Student: The target is a DNA replication protein from Erysipelotrichaceae: MMRRDEYDILFHSLKQMRLSGMAEELERQFSDPNTDLMCGDERIIRLIRAEMELRHTKKLNRLVKKSNIRYPQASIDSTIEEPSRKLDAATIYKLAECSWIREKRNLIITGLTGAGKSWCACALGMSAMQKMYTVYYDSTEHLLQKLHACINTRELMEKMEELRNFDVLILDDSGLMNFDFDMCRNLFQLIDLREGRASTIIVSQYPVSEWFELFSSHTYADATLDRIMSTAYRLDFQGESLRRK

The starting binder is a nanobody, numbered sequentially along its chain: EVQLVESGGGLVQAGGSLRLFCAASGFDFSKSDMAWLRQAPGKRREWVADISSGGDTDYADSVKDRFTISRDNAKNTVSLQMNSLKPEDTAIYFCARVYPVPSLNTQTEVVDLLYWGQGTQVTVSS

Predicted starting complex, target first:
Amino acid sequence: MMRRDEYDILFHSLKQMRLSGMAEELERQFSDPNTDLMCGDERIIRLIRAEMELRHTKKLNRLVKKSNIRYPQASIDSTIEEPSRKLDAATIYKLAECSWIREKRNLIITGLTGAGKSWCACALGMSAMQKMYTVYYDSTEHLLQKLHACINTRELMEKMEELRNFDVLILDDSGLMNFDFDMCRNLFQLIDLREGRASTIIVSQYPVSEWFELFSSHTYADATLDRIMSTAYRLDFQGESLRRK
Amino acid sequence: EVQLVESGGGLVQAGGSLRLFCAASGFDFSKSDMAWLRQAPGKRREWVADISSGGDTDYADSVKDRFTISRDNAKNTVSLQMNSLKPEDTAIYFCARVYPVPSLNTQTEVVDLLYWGQGTQVTVSS
């Protein structure tokens, strides 16, 4: 049993070293007489584990804040518990393992179920951040407007580089507006910079066949859509895509 | 400007043959996957056949061994040779640029249509 004065010194020292997780676990061990039943190795392991868990939680919170995610409460379990979404649980759990992110594959989510698509996209984003991947979420219109505001400036290149470096980019509400020529060019540049480097989730209530008409430039439409789809997986909540037999 | 223009449709008696053509412009045809689709009156549009940029072909079960899809990259055309036609083949036939994308929740490969033409009518009389 540690003496009170020895405990006070260690507690203060851990706090000064910014090891708050260890300090809190040390306090718990000092206050619990059952701690004398544990061997020293076990006590040390619990101190280290407490600090590691605290640092993991702090890093996760930072990733979530930086992500701009729309539904930080979204989870894989809550996504598959909703029967109206018609989701195969095994498929969603497989996506949560993030192999598609390591393979730099894109994900296309379509269907008319409203917030269910966005919820699923955010749940996958939260799962990715649990594994320490970086995620950024925005509506497609809002993101393109921000890039347009920086057009012909050095800030545009800085924003493109930032967006390039997120492991997962979620573009929600795709297809709600037409893209003028500058938006087409900026979207193409972003998709091209991320091709083979990072994964993009595209969420839309419209079938892919309607996306082509949104572009004012058919050349950029063709180039952009080809890059999105060449490495894509599909989640089709209502079966709107044409199926091969 | 991207264009797909179908031609070669018409009226034909059952057991006859017809050849459809699709002229493509405004995109890199030689690097693109192409398909024929059809839509019968009162029915959904269905996939008929596709051909990859490398020339690999695939067919719907209902037309297998009767229809042949081919492409000519020098002329930017896709063709559909339709033999042993049946009244059930009556439909508007569309040429489309497509991308076969694996679907995770239907266990089938899904054809994502990038764009398609206006179509050409094929009518098979009994």

Tutor: All complexes here are modelled, so structures and binding outcomes are predictions rather than measurements.

Student: How would L104H/L114F change the binder's predicted engagement with the target?

Tutor: Both leucines sit in CDR3, with unknown contacts because the starting design cannot be placed reliably. The swaps weaken predicted engagement. This variant's placement is also uncertain, so contacts offer no explanation.

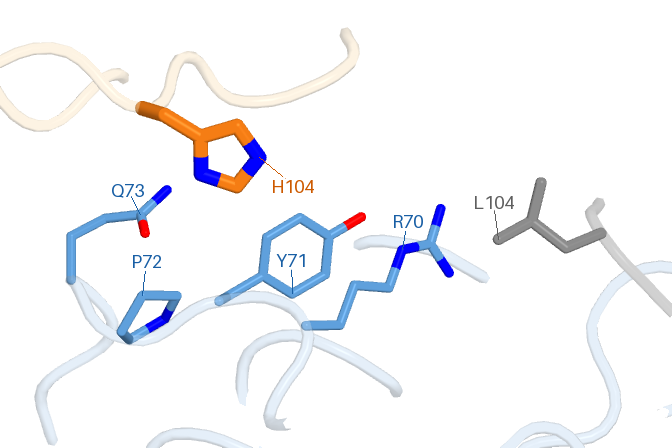
L104H near target Arg70, Tyr71, Pro72 and Gln73, with the old binder overlaid on the new pose, the old side chain gray, the new orange and target residues blue. The close-ups each come from a single predicted structure, whose polar contacts are dashed; a bond that most other predictions lack is treated as absent in the text.

Student: Would S103E/T108H make a stronger or weaker candidate in the model?

Tutor: These CDR3 positions also lack known partners. Weaker, the predictions suggest, again with no dependable binding mode to interpret. The start remains the running best.

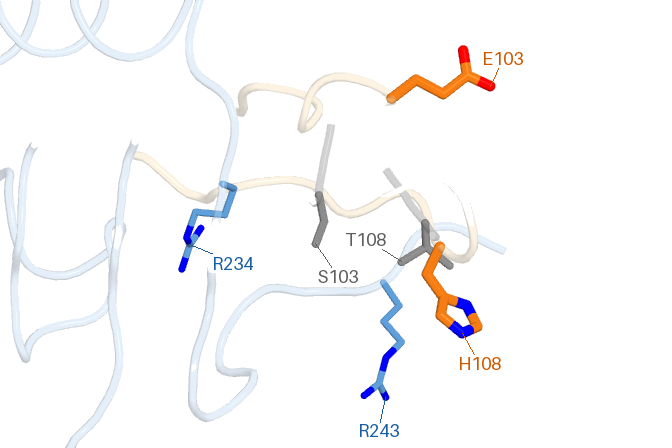
S103E/T108H with target Arg234 and Arg243.

Student: Is the target predicted to be bound less tightly after D58Y, which replaces an aspartate in CDR2?

Tutor: No, more tightly by prediction, and this becomes the running best. The binder now settles into a credible pose, with Tyr58 against target Arg244. An aromatic ring can lie along arginine's flat charged group, which may explain the gain.

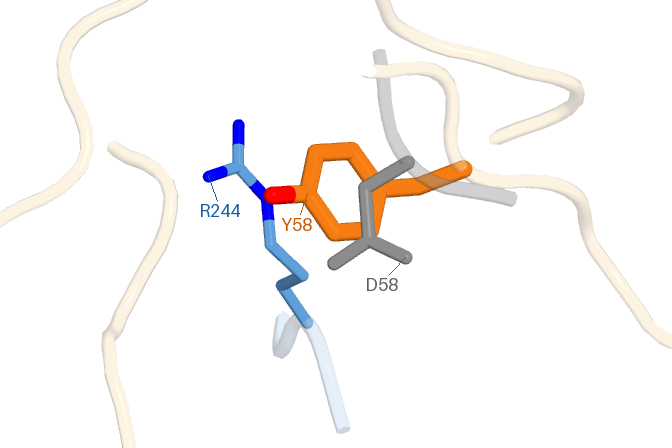
D58Y with target Arg244.

Student: Suppose L113V were present. Would a poorer binder be expected?

Tutor: Leu113 in CDR3 rests against target Ser209, and their backbones share a hydrogen bond. The variant is predicted to be about as good, and is not kept. Valine retains the bond but loses the packing, and two salt bridges disappear elsewhere without evident cost.

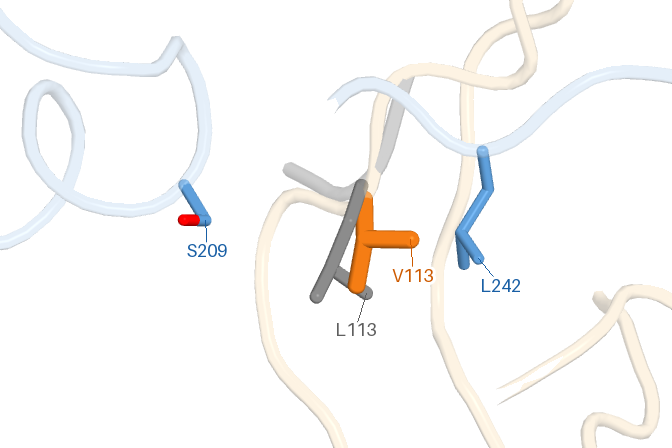
L113V with target Ser209 and Leu242.

Student: How would L113N, at that same contact with target Ser209, change modelled engagement?

Tutor: It leaves computed engagement about unchanged, so Leu113 stays. Asparagine only grazes target Val208, Ser209 and Leu242, and the backbone bond goes. This position apparently contributes little.

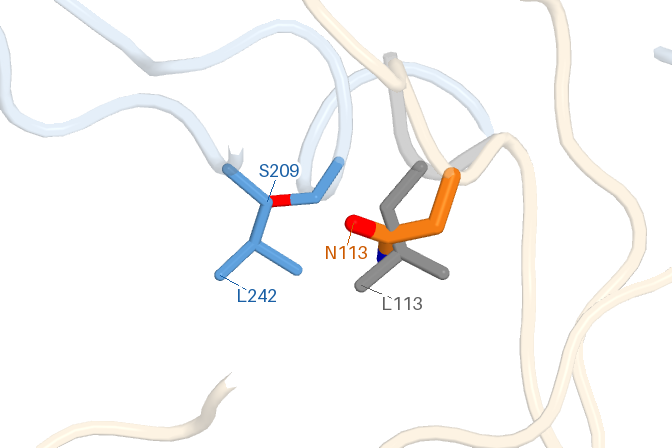
L113N with target Ser209 and Leu242.

Student: Would Y99M/P102V be predicted to make a stronger or weaker candidate?

Tutor: In CDR3, Tyr99 lies against target Met229 and Ser230, while Pro102 touches target Tyr233 and bonds backbone to backbone with Arg234. The variant is predicted to be far stronger and becomes the running best. Met99 keeps the old contacts and adds target Asp226, Val102 keeps proline's partners, and binder Leu104 reaches target Thr91. Flexible methionine may fit the helix better, and valine may suit pairing with a strand, but neither swap can be credited alone.

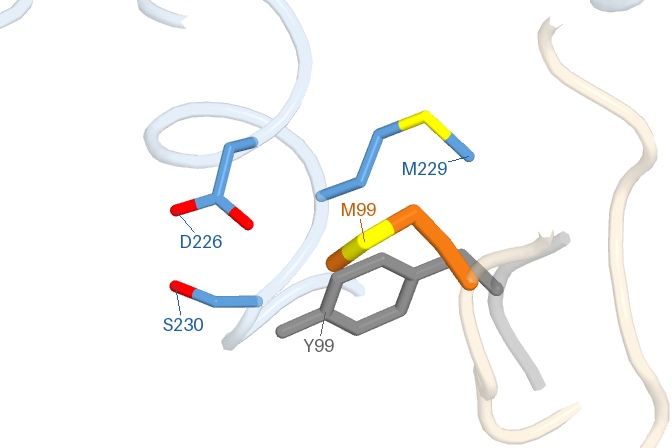
Y99M with target Asp226, Met229 and Ser230.

Student: Is the target expected to be bound less tightly after M99Y/Y115L?

Tutor: Met99 has the three partners just described, and Tyr115 in CDR3 touches target Phe212 and hydrogen-bonds to Asp222. Yes, far less tightly in the model, so both swaps are dropped. Tyr99 gains a hydrogen bond to target Asp226, but binder Arg97 loses its salt bridge there, and Leu115 retains only target Phe212. Disturbing this acidic patch is a plausible cause, through either swap or both.

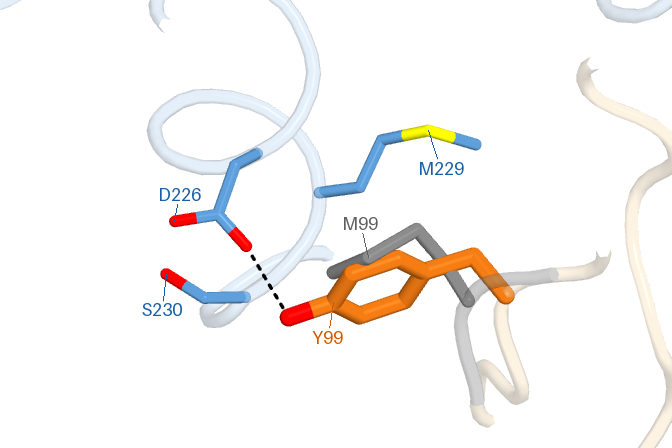
M99Y with target Asp226, Met229 and Ser230.

Student: Suppose D112E were present. Would computed binding be poorer?

Tutor: Asp112 in CDR3 contacts target Val208 and Met229, forms a salt bridge with Arg234 and hydrogen-bonds to Ser241. No, predicted binding improves, making this the running best. Glutamate keeps all those partners, while binder Val101 regains contact with target Ala232 and Tyr233. The extra methylene may preserve the charge pair while letting the loop settle more comfortably.

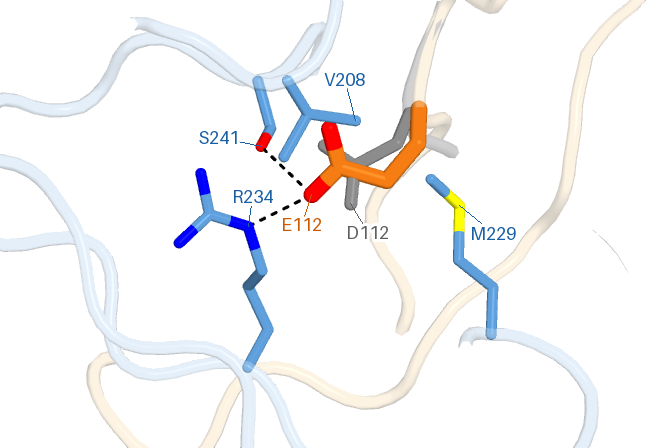
D112E with target Val208, Met229, Arg234 and Ser241.

Student: How would P100I/E112M change modelled engagement?

Tutor: Pro100 in CDR3 only brushes target Arg244, whereas Glu112 holds target Arg234 and Ser241. The pair greatly weakens predicted engagement and is discarded. No reliable pose remains. Methionine cannot form the salt bridge, which is a likely cause, although this trial does not separate the swaps.

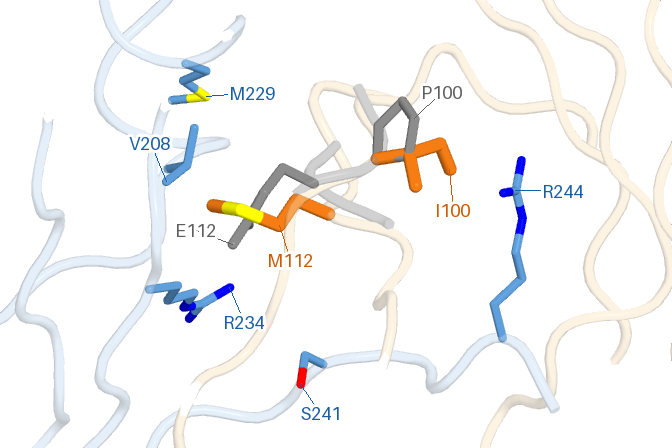
P100I/E112M with target Val208, Met229, Arg234, Ser241 and Arg244.

Student: Would P100V alone, at that glancing contact, be expected to make a stronger or weaker candidate?

Tutor: Neither; it seems equivalent in the predictions, so Pro100 stays. Valine sits more fully against target Arg244, and binder Glu109 gains a backbone bond there, without apparent benefit. Tolerance of a branched residue here points suspicion toward E112M in the previous trial.

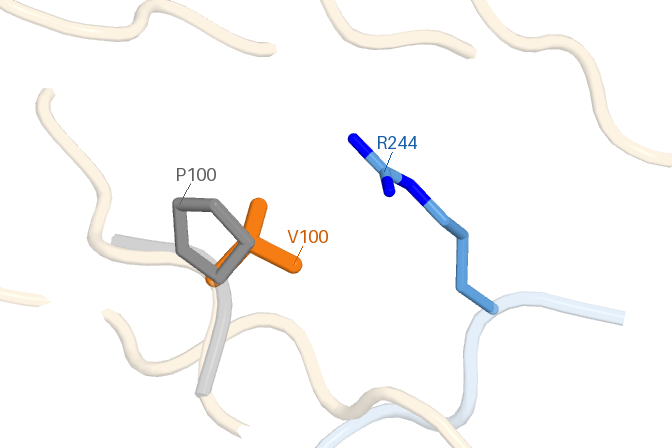
P100V with target Arg244.

Student: Is the target predicted to be bound less tightly after N105R?

Tutor: Asn105 in CDR3 nestles against target Leu235 and Asp236, hydrogen-bonding to the latter's backbone. Yes, binding is expected to be far looser, and the swap is dropped. The binder can no longer be placed with confidence. Arginine might seem attractive beside an aspartate, but it is probably too long to replace a compact amide bonded to the backbone.

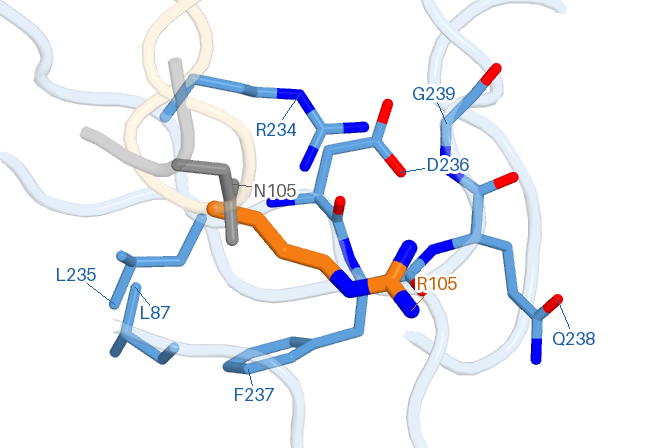
N105R overlaid on the earlier pose, with target Leu87 and Arg234 through Gly239.

Student: Suppose V101Y were present. Would this be expected to become a poorer binder?

Tutor: Val101 in CDR3 lies along target Ala232, Tyr233 and Arg234. Yes, a far poorer one by prediction, so valine stays. Tyrosine hydrogen-bonds to target Asp236 but leaves Ala232 and Tyr233, and binder Glu112 loses its bond to target Ser241. The ring seems too bulky to sit here without disturbing its neighbours.

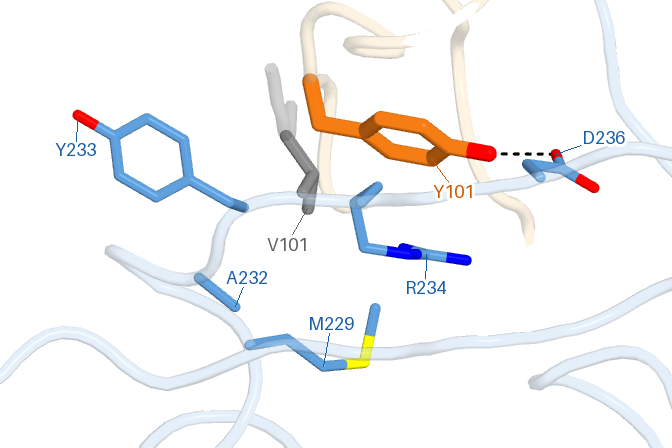
V101Y with target Met229, Ala232, Tyr233, Arg234 and Asp236.

Student: How would L104F/V110I change predicted engagement?

Tutor: In CDR3, Leu104 fits among target Thr91, Leu95, Tyr233 and Leu235, with a backbone bond to Arg234, while Val110 touches target Ser241. The swaps weaken modelled engagement and are not kept. Phe104 trades target Leu235 for Lys94, Ile110 adds target Arg234, and binder Asn105 loses its packing. The ring may displace the loop, though isoleucine could contribute.

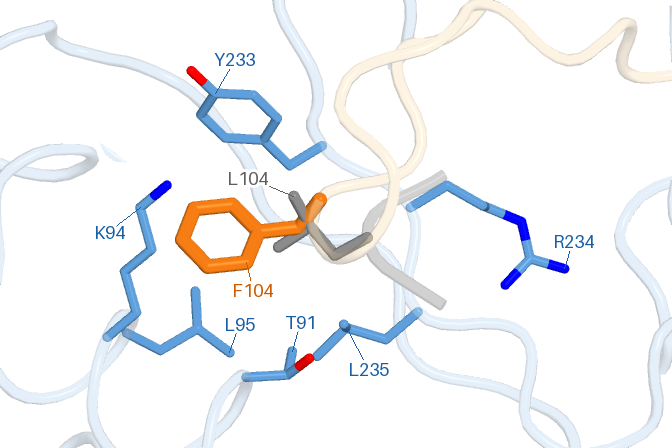
L104F with target Thr91, Lys94, Leu95 and Tyr233 through Leu235.

Student: Would N105D/V110I be a stronger or weaker candidate in the model?

Tutor: This replaces the amide bonded to target Asp236 and the valine beside target Ser241. The prediction is far weaker, leaving the running best unchanged. Asp105 gives up the old contacts for a salt bridge with target Arg243, and Ile110 touches target Arg234, Ser241 and Arg243. Aspartate lacks asparagine's side-chain hydrogen-bond donor and may be repelled by Asp236, but V110I's share is unresolved.

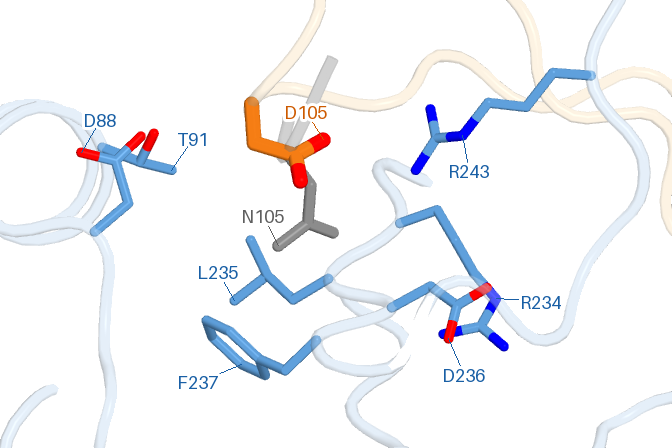
N105D with nearby target residues, including Leu235, Asp236 and Arg243.

Student: Is the target expected to be bound less tightly after L104D?

Tutor: Leu104 fills the largely nonpolar space among target Leu95, Tyr233 and Leu235. Yes, far less tightly as computed, so leucine stays. No trustworthy pose emerges, probably because burying a charge there is costly.

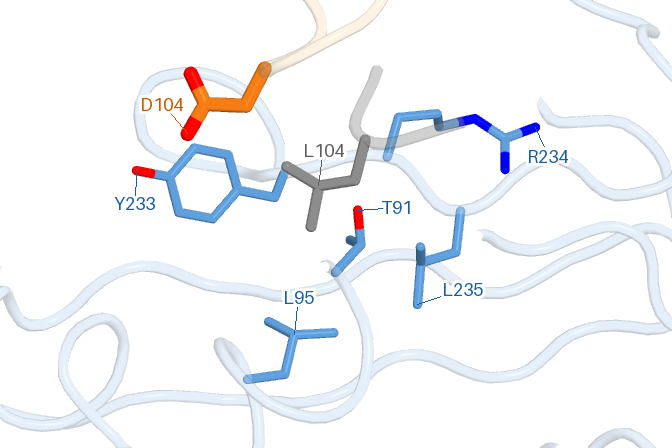
L104D overlaid on the earlier pose, with target Thr91, Leu95 and Tyr233 through Leu235.

Student: Suppose V102I were present. Would predicted binding be poorer?

Tutor: Val102 leans on target Tyr233 and pairs with the backbone of Arg234. No, it is predicted to be about as good, and valine stays. Isoleucine keeps both interactions, so its extra carbon seems to add little.

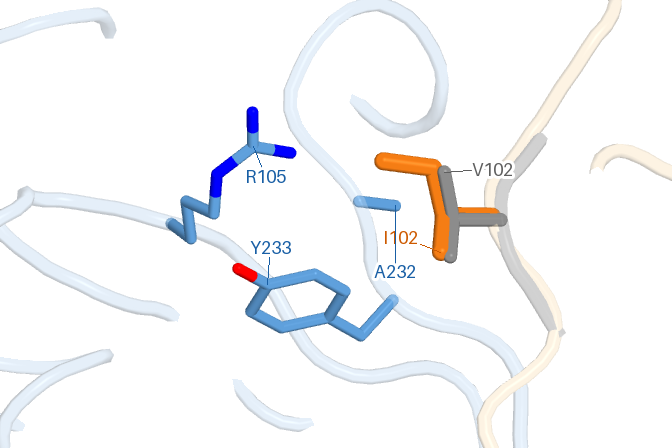
V102I with target Arg105, Ala232 and Tyr233.

Student: Which design is best overall?

Tutor: The one carrying D58Y/Y99M/P102V/D112E, which has a confidently modelled interface and is predicted to bind far better than the start: EVQLVESGGGLVQAGGSLRLFCAASGFDFSKSDMAWLRQAPGKRREWVADISSGGDTYYADSVKDRFTISRDNAKNTVSLQMNSLKPEDTAIYFCARVMPVVSLNTQTEVVELLYWGQGTQVTVSS

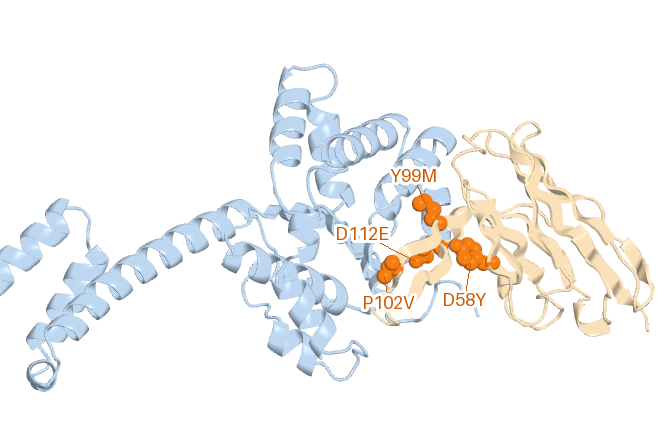
The final complex, with the target pale blue, the binder pale orange and side chains differing from the start as orange spheres.

Student: What does this target want from a binder?

Tutor: The predictions favor a CDR3 that follows the target strand from Ala232 to Asp236. That means compact Val101, valine or isoleucine at 102, leucine at 104 and the neutral amide of Asn105, with positions 102 and 104 bonding to target Arg234's backbone. Glutamate at 112 pairs with that arginine's charge and is preferred to aspartate.

On the target's helices, the favored design sets binder Met99 against Met229 and Ser230, binder Arg97 against Asp222 and Asp226, and binder Tyr115 against Phe212 and Asp222. Target Arg244 meets the binder's aromatic Tyr58 and Trp47 and acidic Asp50 and Glu109, though among these only position 58 is varied.

Binder positions 100 and 113 tolerate the single swaps tried. The predictions argue against a large ring at 101 and charge at 104 or 105. Paired swaps also suggest, less certainly, avoiding phenylalanine at 104 and keeping Met99, Tyr115 and the acid at 112. A new hydrogen bond or salt bridge seems a poor trade when it costs the close fit along the strand.